Antibody substitutions against a Leucobacter AsnC family transcriptional regulator

Target, the AsnC family transcriptional regulator from Leucobacter: MSEVYVLDATDRRILEQLDVDARMPVAMLAHKLGLARGTVQARIDKMQAADVFRPHSARVKPAAFGRPVAAMVQVELDQHLISEAIQALASVPEVLECFAPAGDTDLLLRVVARDPDDLYRVSEEIRLCPGITRTSTSLFLRQVIPYRVTGMLRE

Starting antibody Fv, with heavy (HC) and light (LC) chains each numbered sequentially: VH: EVQLVESGGGLVQPDGSLRLSCAVSGYINIKHHTWNWIRQTPGKGLEWVASVSPRDRTNYNPSVKGRITISRDGSKNTFYLQMNSLRAEDTAVYYCAKMNVIKFRIMFDVWGQGTLVTVSS VL: DIQLTQSPSSLSASVGDRVTITCRASKSLLSDGINELNWYQQKPGRAPKLLIYAASNLYSGVPSRFSGSGSGTHFTLTISSLQPEDFATYYCQQLNLFTSTFGQGTKVEIK

Backbone model:
Amino acid sequence: MSEVYVLDATDRRILEQLDVDARMPVAMLAHKLGLARGTVQARIDKMQAADVFRPHSARVKPAAFGRPVAAMVQVELDQHLISEAIQALASVPEVLECFAPAGDTDLLLRVVARDPDDLYRVSEEIRLCPGITRTSTSLFLRQVIPYRVTGMLRE
Amino acid sequence: EVQLVESGGGLVQPDGSLRLSCAVSGYINIKHHTWNWIRQTPGKGLEWVASVSPRDRTNYNPSVKGRITISRDGSKNTFYLQMNSLRAEDTAVYYCAKMNVIKFRIMFDVWGQGTLVTVSS
Amino acid sequence: DIQLTQSPSSLSASVGDRVTITCRASKSLLSDGINELNWYQQKPGRAPKLLIYAASNLYSGVPSRFSGSGSGTHFTLTISSLQPEDFATYYCQQLNLFTSTFGQGTKVEIK
């Protein structure tokens, strides 16, 4: 539980260079950063082994799958059917993420769809999953700030 | 109380086919759960083979992909493992197992007794 | 692919001994605050039986002498005072909603 790999300044400098050129050779990374090649390779290996990186597929924008419409779905559950609900929700490919937030909402889903009619279909598929007693869907009109971690790389 | 019983094991020739069944009893709707096959050999221990989840989503161990198909029949409270092009390394005891989620944590809570599949070498 | 390596492969112990088994993963099993690692006990001719889920949670009906600890890539199963019924093979398992891998097992035998 408590043992989470935390990036240090060296890790962040490596990642900044890889944001510029994802295919940058270790030798060039080492040269640009003033580090030994073995040090750079060991840091990359360590980050990979520590589950620092998401899978490559997580970099693909949903719009590239023809699903530019995004929404947030709040879910209320029958507590006796949580196992069934989670298993059913995991089977819906348009559900990208599912969170258990603090407060009155049992689950919070990030969903995507082809268009508003398709969002209605996805929302109905979610609502009909076992154990789901209520849903509330909020369509995103505009992504004001995109997902990114770049601000933390410069810390 | 949920119980799982495997059947359909036996002796089969190399490159042959076999279908295993897992009968599910108890008060449960099998369409709402993820069902798994796990196999066991003396040399390799336990090896997860395949799963079938709600909406018939399936996942397979790469070692068996293309030769093995998992499916279910909700009307019979049964799920299946179809094994084709069988090889000596497929000789194992095959277990079925039920996935459960407790406080968002995932485990196999109920297992069948196992059925032996022997592929004559 | 995730590989799980258990240590030791086998051990001999006496009733009353404290037994510790380790499981090492090739990649972190920590996913959003939850370690996706379970422990099972298996006796010859029988199906595996769940002991510990998510690294440290004792499953209902399992004796309190069993405990699990660890996070990320290193996990342990401890039996605080070995009983005659605890002589078995123990497996760690990585499991999420989509895939699973098992360790090779640790056999605990009577000394």
């Amino acid at each position: 539980m408590s043992e989470v790999y935390v990036l240090d300044a060296t890790d962040r400098r490596i990642l900044e260079q890889l944001d510029v050129d994802a295919r940058m050779p270790v030798a060039m990374l080492a040269h640009k950063l003033g580090l030994a090649r073995g040090t750079v390779q060991a840091r990359i290996d360590k980050m990979q082994a520590a589950d620092v990186f998401r899978p490559h597929s997580a970099r693909v924008k949903p719009a590239a799958f023809g699903r530019p419409v995004a929404a947030m779905v709040q879910v209320e559950l029958d507590q006796h059917l949580i196992s069934e609900a989670i298993q059913a929700l995991a089977s819906v490919p348009e559900v990208l993420e599912c969170f258990a937030p603090a407060g009155d909402t049992d689950l919070l889903l990030r969903v995507v769809a082809r268009d508003p009619d398709d969002l209605y279909r996805v929302s109905e598929e979610i609502r009909l999953c076992p154990g789901i007693t209520r849903t509330s869907t909020s369509l995103f009109l505009r992504q004001v700030i995109p997902y990114r971690v770049t601000g933390m790389l410069r810390e | 109380e949920v119980q799982l019983v495997e059947s359909g094991g036996g002796l089969v020739q190399p490159d042959g086919s076999l279908r295993l069944s897992c009968a599910v009893s108890g008060y449960i709707n099998i369409k709402h759960h993820t069902w798994n096959w796990i196999r066991q050999t003396p040399g390799k221990g336990l090896e997860w083979v395949a799963s079938v989840s709600p909406r018939d989503r399936t996942n397979y161990n790469p070692s068996v992909k293309g030769r093995i198909t998992i499916s279910r029949d909700g009307s019979k409270n049964t799920f299946y493992l179809q094994m084709n092009s069988l090889r000596a390394e497929d000789t194992a005891v095959y277990y079925c197992a039920k996935m459960n989620v407790i406080k968002f944590r995932i485990m196999f809570d109920v297992w069948g007794q196992g059925t032996l599949v022997t592929v004559s070498s | 692919d995730i590989q799980l390596t258990q240590s030791p492969s086998s051990l001999s112990a006496s009733v009353g001994d404290r037994v510790t088994i380790t499981c090492r993963a090739s990649k972190s099993l920590l996913s959003d605050g939850i370690n996706e690692l379970n422990w099972y006990q298996q006796k010859p001719g029988r199906a595996p039986k769940l002991l510990i889920y998510a690294a440290s949670n004792l499953y209902s009906g399992v004796p309190s002498r069993f405990s699990g600890s660890g996070s990320g890539t290193h996990f342990t199963l401890t039996i605080s005072s070995l009983q005659p019924e605890d002589f078995a093979t123990y497996y760690c398992q990585q499991l999420n909603l989509f895939t699973s891998t098992f360790g090779q097992g640790t056999k605990v035998e009577i000394k």

Every structure and binding outcome described here comes from computational prediction rather than measurement.

Round 1. Q: What happens when one positive side chain replaces another in CDR-H2, with HC p.Arg55Lys? A: Predicted binding is reduced. HC Arg55 rests against target Ser91 and forms a salt bridge with target Glu125, whereas the lysine variant cannot be placed reliably on the target. Lysine keeps the charge, so the longer reach of arginine, or its broad hydrogen-bonding guanidinium group, may be what matters. The starting design remains the baseline.

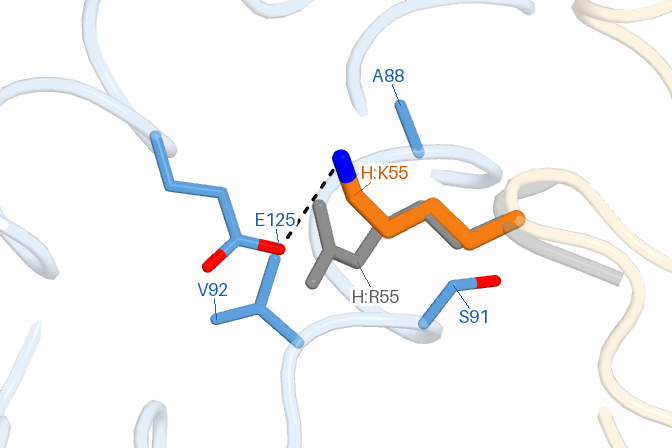
HC p.Arg55Lys is shown with the old side chain in gray, the new one in orange, and target Ala88, Ser91, Val92 and Glu125 in blue. Here and below, any dashes link polar atoms that lie close in one sampled model; the discussion ignores those that don't recur across predictions.

Round 2. Q: How does an aromatic ring fare in CDR-H3, with HC p.Val101Phe? A: It is predicted to be neutral. Like valine, phenylalanine touches target Ser83 and hydrogen-bonds to it through the backbone, but it also reaches Ile86 and Gln87 on the same helix. Elsewhere, HC Arg57 gains contact with target Ser91, while HC Met99 loses target Gln87. The gains and the loss may offset each other, and the baseline keeps valine.

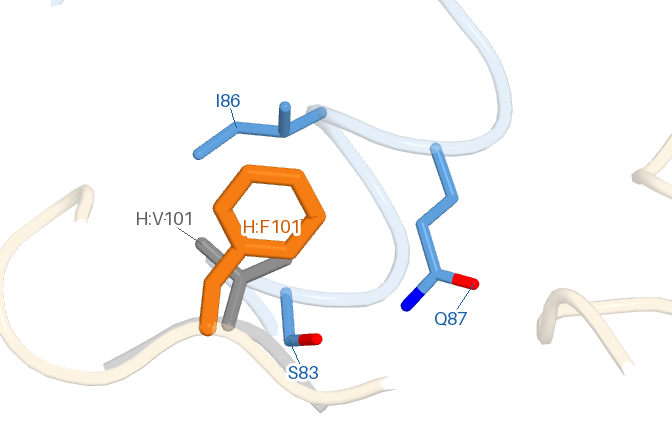
HC p.Val101Phe appears beside target Ser83, Ile86 and Gln87.

Round 3. Q: What follows from pairing HC p.Arg57Leu in CDR-H2 with HC p.Phe104Tyr in CDR-H3? A: The pair is predicted to improve binding, and both substitutions enter the baseline. HC Arg57 hydrogen-bonds to the backbone of target Ala90; leucine gives up that bond and lies against target Ser91. HC Tyr104 retains the ring's contacts with target Ile82, Ile86 and Ala100, though not Leu107. A compact, uncharged residue may sit more comfortably beside Ser91, and tyrosine still offers an aromatic face to the hydrophobic patch, but neither substitution can be credited separately.

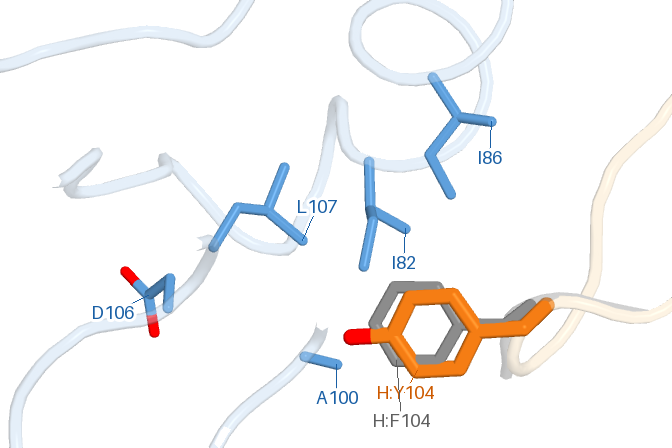
HC p.Phe104Tyr is drawn among target Ile82, Ile86, Ala100, Asp106 and Leu107.

Round 4. Q: What does exchanging an imidazole for an amide do in CDR-H1, with HC p.His33Asn? A: It is expected to enhance affinity greatly, and it joins the baseline. Histidine leans on target Glu84, whereas asparagine hydrogen-bonds to target Gln87. HC Tyr27 now takes up Glu84 through packing and a hydrogen bond, and the backbone of LC Thr73 bonds to target Glu3. Asparagine and glutamine suit each other because each amide can both donate and accept hydrogen bonds. The benefit plausibly combines this pairing with the adjustments around it.

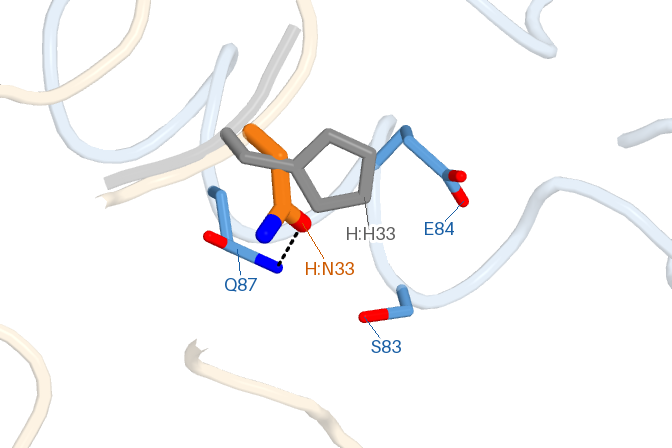
Target Ser83, Glu84 and Gln87 are shown with HC p.His33Asn.

Round 5. Q: What is the joint effect of HC p.Val101Ile and HC p.Arg105Lys in CDR-H3 and LC p.Ser28Tyr in CDR-L1? A: The combination is predicted to be beneficial, and all three are carried forward. HC Ile101 preserves valine's interactions with target Ser83 and extends to target Ile86, a natural hydrophobic partner. Neither residue at HC position 105 touches the target consistently. LC Ser28 lies against target Ala50 and Asp51, while tyrosine covers Glu3, Val4 and Asp51 and hydrogen-bonds to the backbone of Glu3 and Val4. The bond from LC Thr73 to target Glu3 disappears. Added packing may explain the gain, although this round cannot say which substitution supplies it.

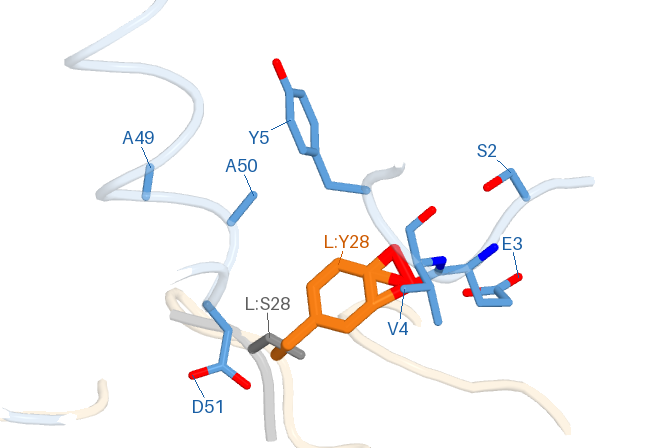
LC p.Ser28Tyr is shown near target Ser2 to Tyr5 and Ala49 to Asp51.

Round 6. Q: How does CDR-H1 respond to HC p.Thr34Ile, which swaps one branched residue for another? A: The substitution is predicted to be strongly deleterious, so threonine stays. HC Thr34 hydrogen-bonds to target Gln87 through both backbone and side chain. Isoleucine keeps the backbone bond but offers only hydrocarbon in place of the hydroxyl. This probably leaves the glutamine amide partly buried and short of a polar partner.

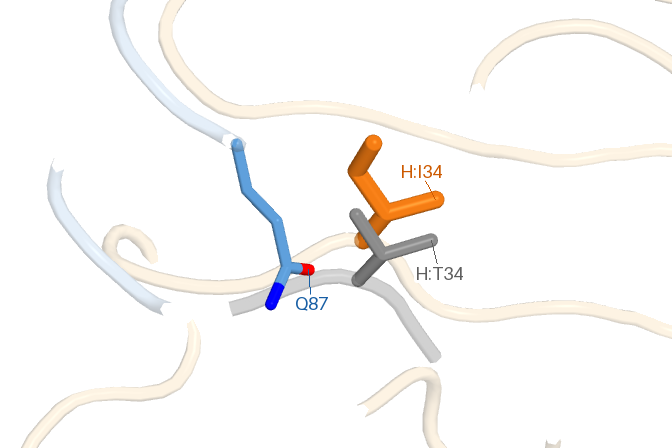
HC p.Thr34Ile is drawn with target Gln87.

Round 7. Q: What if CDR-L1 returns to its original sequence through LC p.Tyr28Ser? A: Predicted binding is essentially unchanged, and the baseline retains tyrosine. Serine gives up the contacts with target Glu3, Val4 and Asp51, instead touching Ala50 and forming a hydrogen bond between its own backbone and that of Ala49. The loop seems to have two comparable ways of meeting the target. This suggests that the gain in round 5 owes more to the HC substitutions.

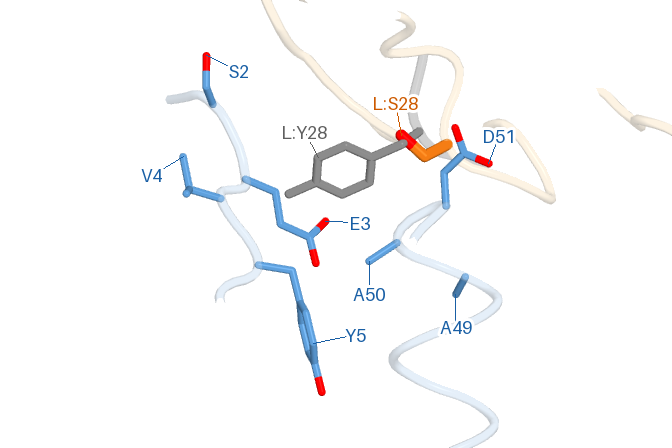
LC p.Tyr28Ser appears with target Glu3, Val4, Ala49, Ala50, Asp51 and their neighbors.

Round 8. Q: What comes of combining HC p.Arg55Asp in CDR-H2 with HC p.Ile101His in CDR-H3? A: Together they are predicted to impair binding severely, and neither is kept. In the baseline, HC Arg55 touches target Ser91 and Val92 and pairs with Glu125, while HC Ile101 sits on target Ser83 and Ile86. The variant has no dependable bound arrangement, so its contacts are unknown. Aspartate could repel Glu125, and histidine could suit Ile86 poorly, but this round does not separate their effects.

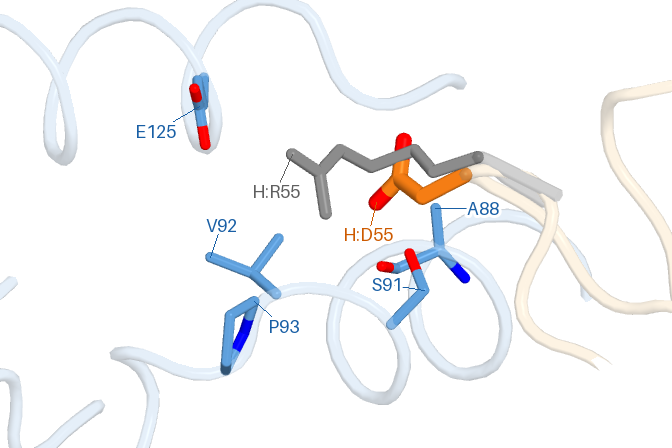
HC p.Arg55Asp is laid onto the earlier design's pose, with target Ala88, Ser91, Val92, Pro93 and Glu125.

Round 9. Q: How do HC p.Asn33Gly and HC p.Thr34Leu in CDR-H1 perform alongside HC p.Leu57Ala in CDR-H2? A: The set is predicted to be highly damaging, and the baseline stands. The CDR-H1 substitutions remove side chains that hydrogen-bond to target Gln87, and alanine shortens the one resting on target Ser91. Where this variant would sit is uncertain. Loss of polar partners for Gln87 would agree with round 6, though glycine's flexibility and reduced packing could also contribute.

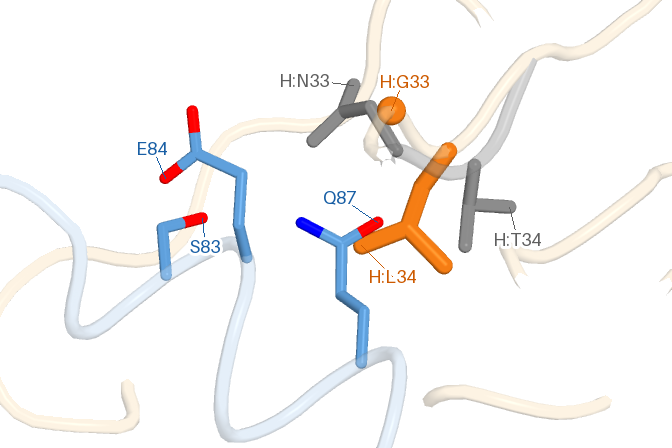
HC p.Thr34Leu and HC p.Asn33Gly are overlaid on the earlier design's pose beside target Ser83, Glu84 and Gln87.

Round 10. Q: What does HC p.Ile101His do by itself? A: Predicted binding is sharply reduced, and isoleucine remains. The baseline residue engages target Ser83 and Ile86, but histidine yields no trustworthy placement. Size alone is an unlikely cause, since phenylalanine is tolerated here in round 2, albeit in an earlier design. The polarity of the imidazole is a more plausible problem. This substitution could account for round 8 unaided, leaving the cost of HC Asp55 unresolved.

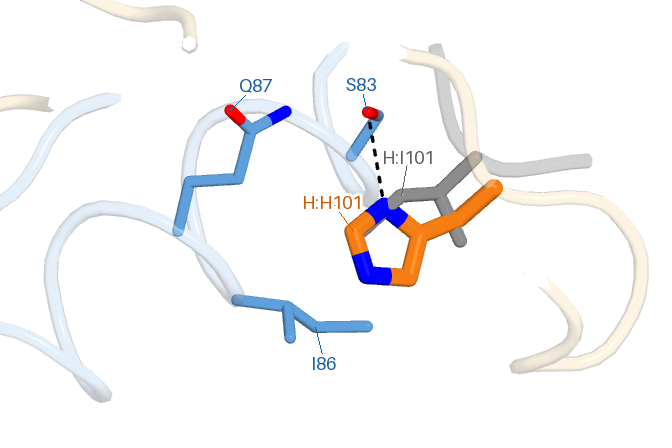
Target Ser83, Ile86 and Gln87 are drawn around HC p.Ile101His.

Round 11. Q: What results from smaller side chains in three loops, with HC p.Leu57Gly, HC p.Ile101Ala and LC p.Tyr28Thr? A: They are expected to reduce affinity greatly, and none is adopted. HC Gly57 only grazes target Ser91, where leucine packs. HC Ala101 holds on to target Ser83 but falls short of Ile86. LC Thr28 keeps target Asp51 and loses Glu3 and Val4. New contacts from LC Leu97 to target Gln87 and Ala90 evidently do not compensate. Because serine is tolerated at LC position 28, lost HC packing is the likelier cause, though it is not isolated.

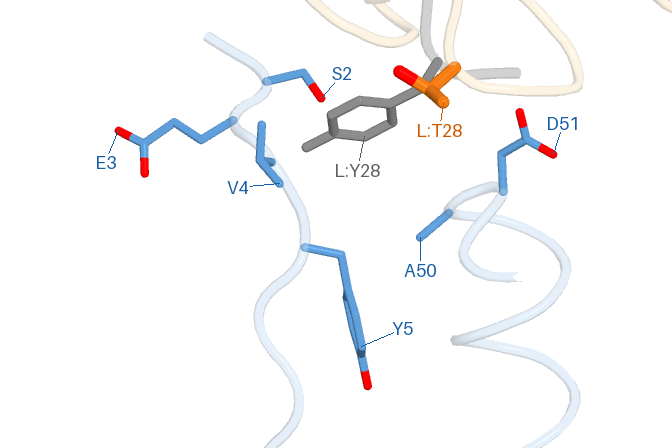
LC p.Tyr28Thr is shown with target Ser2 to Tyr5, Ala50 and Asp51.

Round 12. Q: What is the effect of shortening an acidic side chain in CDR-L1, with LC p.Glu36Asp? A: It is predicted to be tolerated, without any gain, so glutamate stays. Neither residue makes lasting contact with the target, and the charge is conserved, which probably explains the result. The framework residue LC Ser71 loses its contact with target Glu3 at no apparent cost.

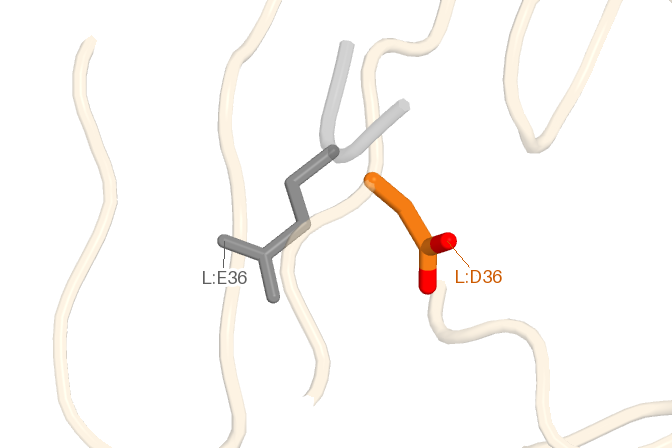
LC p.Glu36Asp is shown with no target residue close enough to be drawn.

Round 13. Q: What happens when LC p.Tyr28Phe removes a hydroxyl from CDR-L1? A: The substitution is predicted to be neutral, and the baseline is unaltered. Phenylalanine still covers target Glu3, Val4 and Asp51, but the hydrogen bonds to the target backbone vanish, as does the LC Ser71 contact with Glu3. Those bonds seem to add little, perhaps because water serves this stretch near the target's N-terminus equally well.

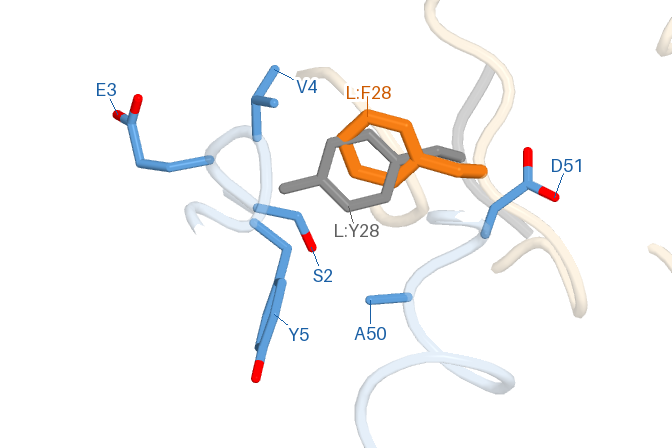
LC p.Tyr28Phe appears alongside target Ser2 to Tyr5, Ala50 and Asp51.

Round 14. Q: How does a positive charge fare in CDR-L3, with LC p.Leu97Arg? A: It is predicted to impair binding, and leucine is retained. LC Leu97 lies against target Ile86, whereas arginine meets Ala90 instead. HC Ile101 gains target Gln87, but HC Leu57, LC Tyr28 and LC Ser71 lose their packing with target Ser91, Val4 and Glu3, respectively. The long, charged side chain finds no salt bridge, and it may both uncover Ile86 and shift the wider interface.

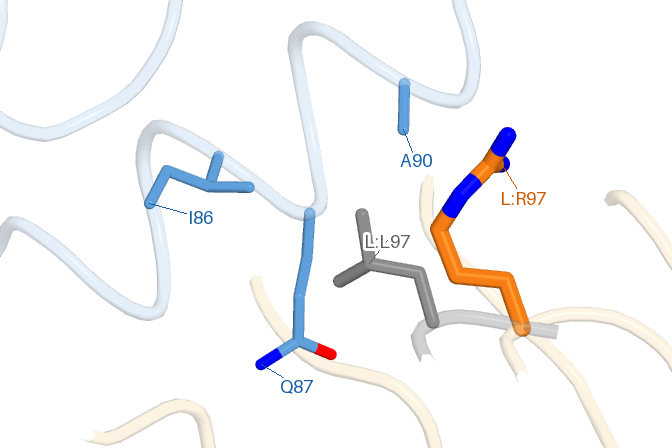
LC p.Leu97Arg is drawn beside target Ile86, Gln87 and Ala90.

Round 15. Q: What does removing a hydroxyl from CDR-H1 do, with HC p.Tyr27Phe? A: Predicted binding is about the same, and tyrosine stays in the baseline. The ring still rests on target Glu84, although the hydrogen bond to it is gone. That bond therefore appears dispensable, which makes it an unlikely main source of the large gain in round 4.

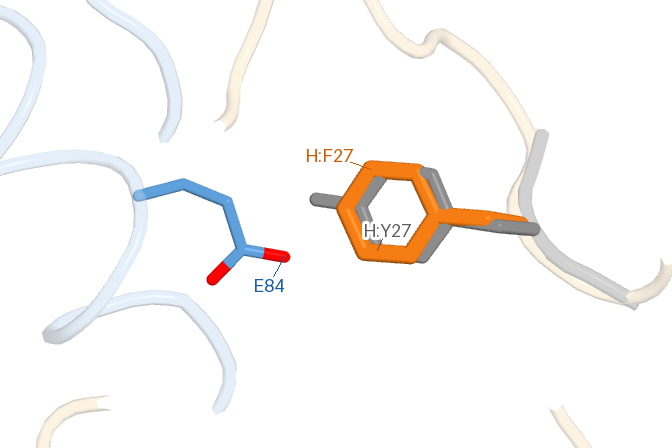
HC p.Tyr27Phe is shown next to target Glu84.

Round 16. Q: What follows when LC p.Phe98Asp replaces a ring with an acid in CDR-L3? A: The change is predicted to be neutral and is not carried forward. LC Phe98 touches target Ala90, while aspartate has no stable target partner. Elsewhere, LC Asp32 gains a salt bridge with target Arg54, and LC Tyr28 stops packing against target Val4. Either the Ala90 contact is minor or the new salt bridge offsets its loss; the contacts cannot decide between these.

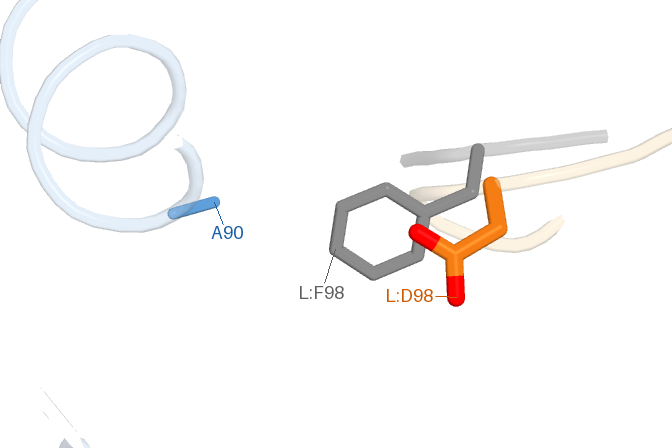
LC p.Phe98Asp appears with target Ala90.

The best design overall is the baseline established in round 5, whose predicted binding is greatly improved over the start and whose interface is modelled with confidence. It carries HC p.His33Asn, p.Arg57Leu, p.Val101Ile, p.Phe104Tyr and p.Arg105Lys, together with LC p.Ser28Tyr.

Final design: VH: EVQLVESGGGLVQPDGSLRLSCAVSGYINIKHNTWNWIRQTPGKGLEWVASVSPRDLTNYNPSVKGRITISRDGSKNTFYLQMNSLRAEDTAVYYCAKMNIIKYKIMFDVWGQGTLVTVSS VL: DIQLTQSPSSLSASVGDRVTITCRASKYLLSDGINELNWYQQKPGRAPKLLIYAASNLYSGVPSRFSGSGSGTHFTLTISSLQPEDFATYYCQQLNLFTSTFGQGTKVEIK

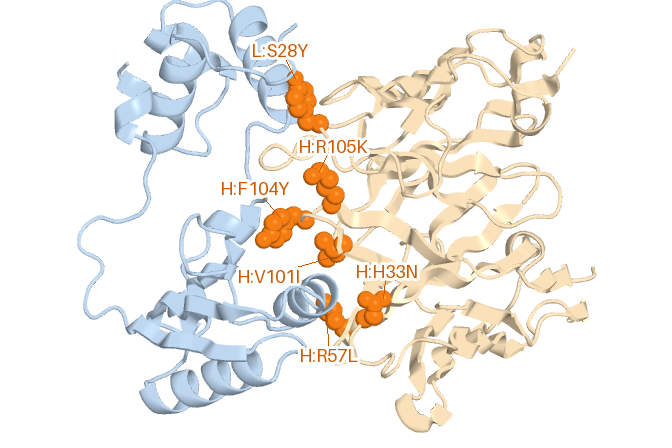
The whole final complex is shown with the target in pale blue, the antibody in pale orange, and the side chains that differ from the start as orange spheres.

What, then, does this target want from a binder? The predictions favor a mixed polar and hydrophobic grip on the target helix spanning Ile82 to Ser91. Target Gln87 is best served by small hydrogen-bonding side chains, HC Asn33 and Thr34. Target Ile86 favors nonpolar neighbors, namely HC Ile101, LC Leu97 and an aromatic ring at HC position 104. At the end of the helix, the preferred design places HC Leu57 against target Ser91 and keeps HC Arg55 paired with target Glu125.

The predictions leave more freedom at LC positions 28, 36 and 98, and do not require the hydroxyl of HC Tyr27. They argue against a purely hydrophobic side chain at HC position 34, lysine at HC position 55, histidine at HC position 101, arginine at LC position 97, and trimming several packing side chains at once.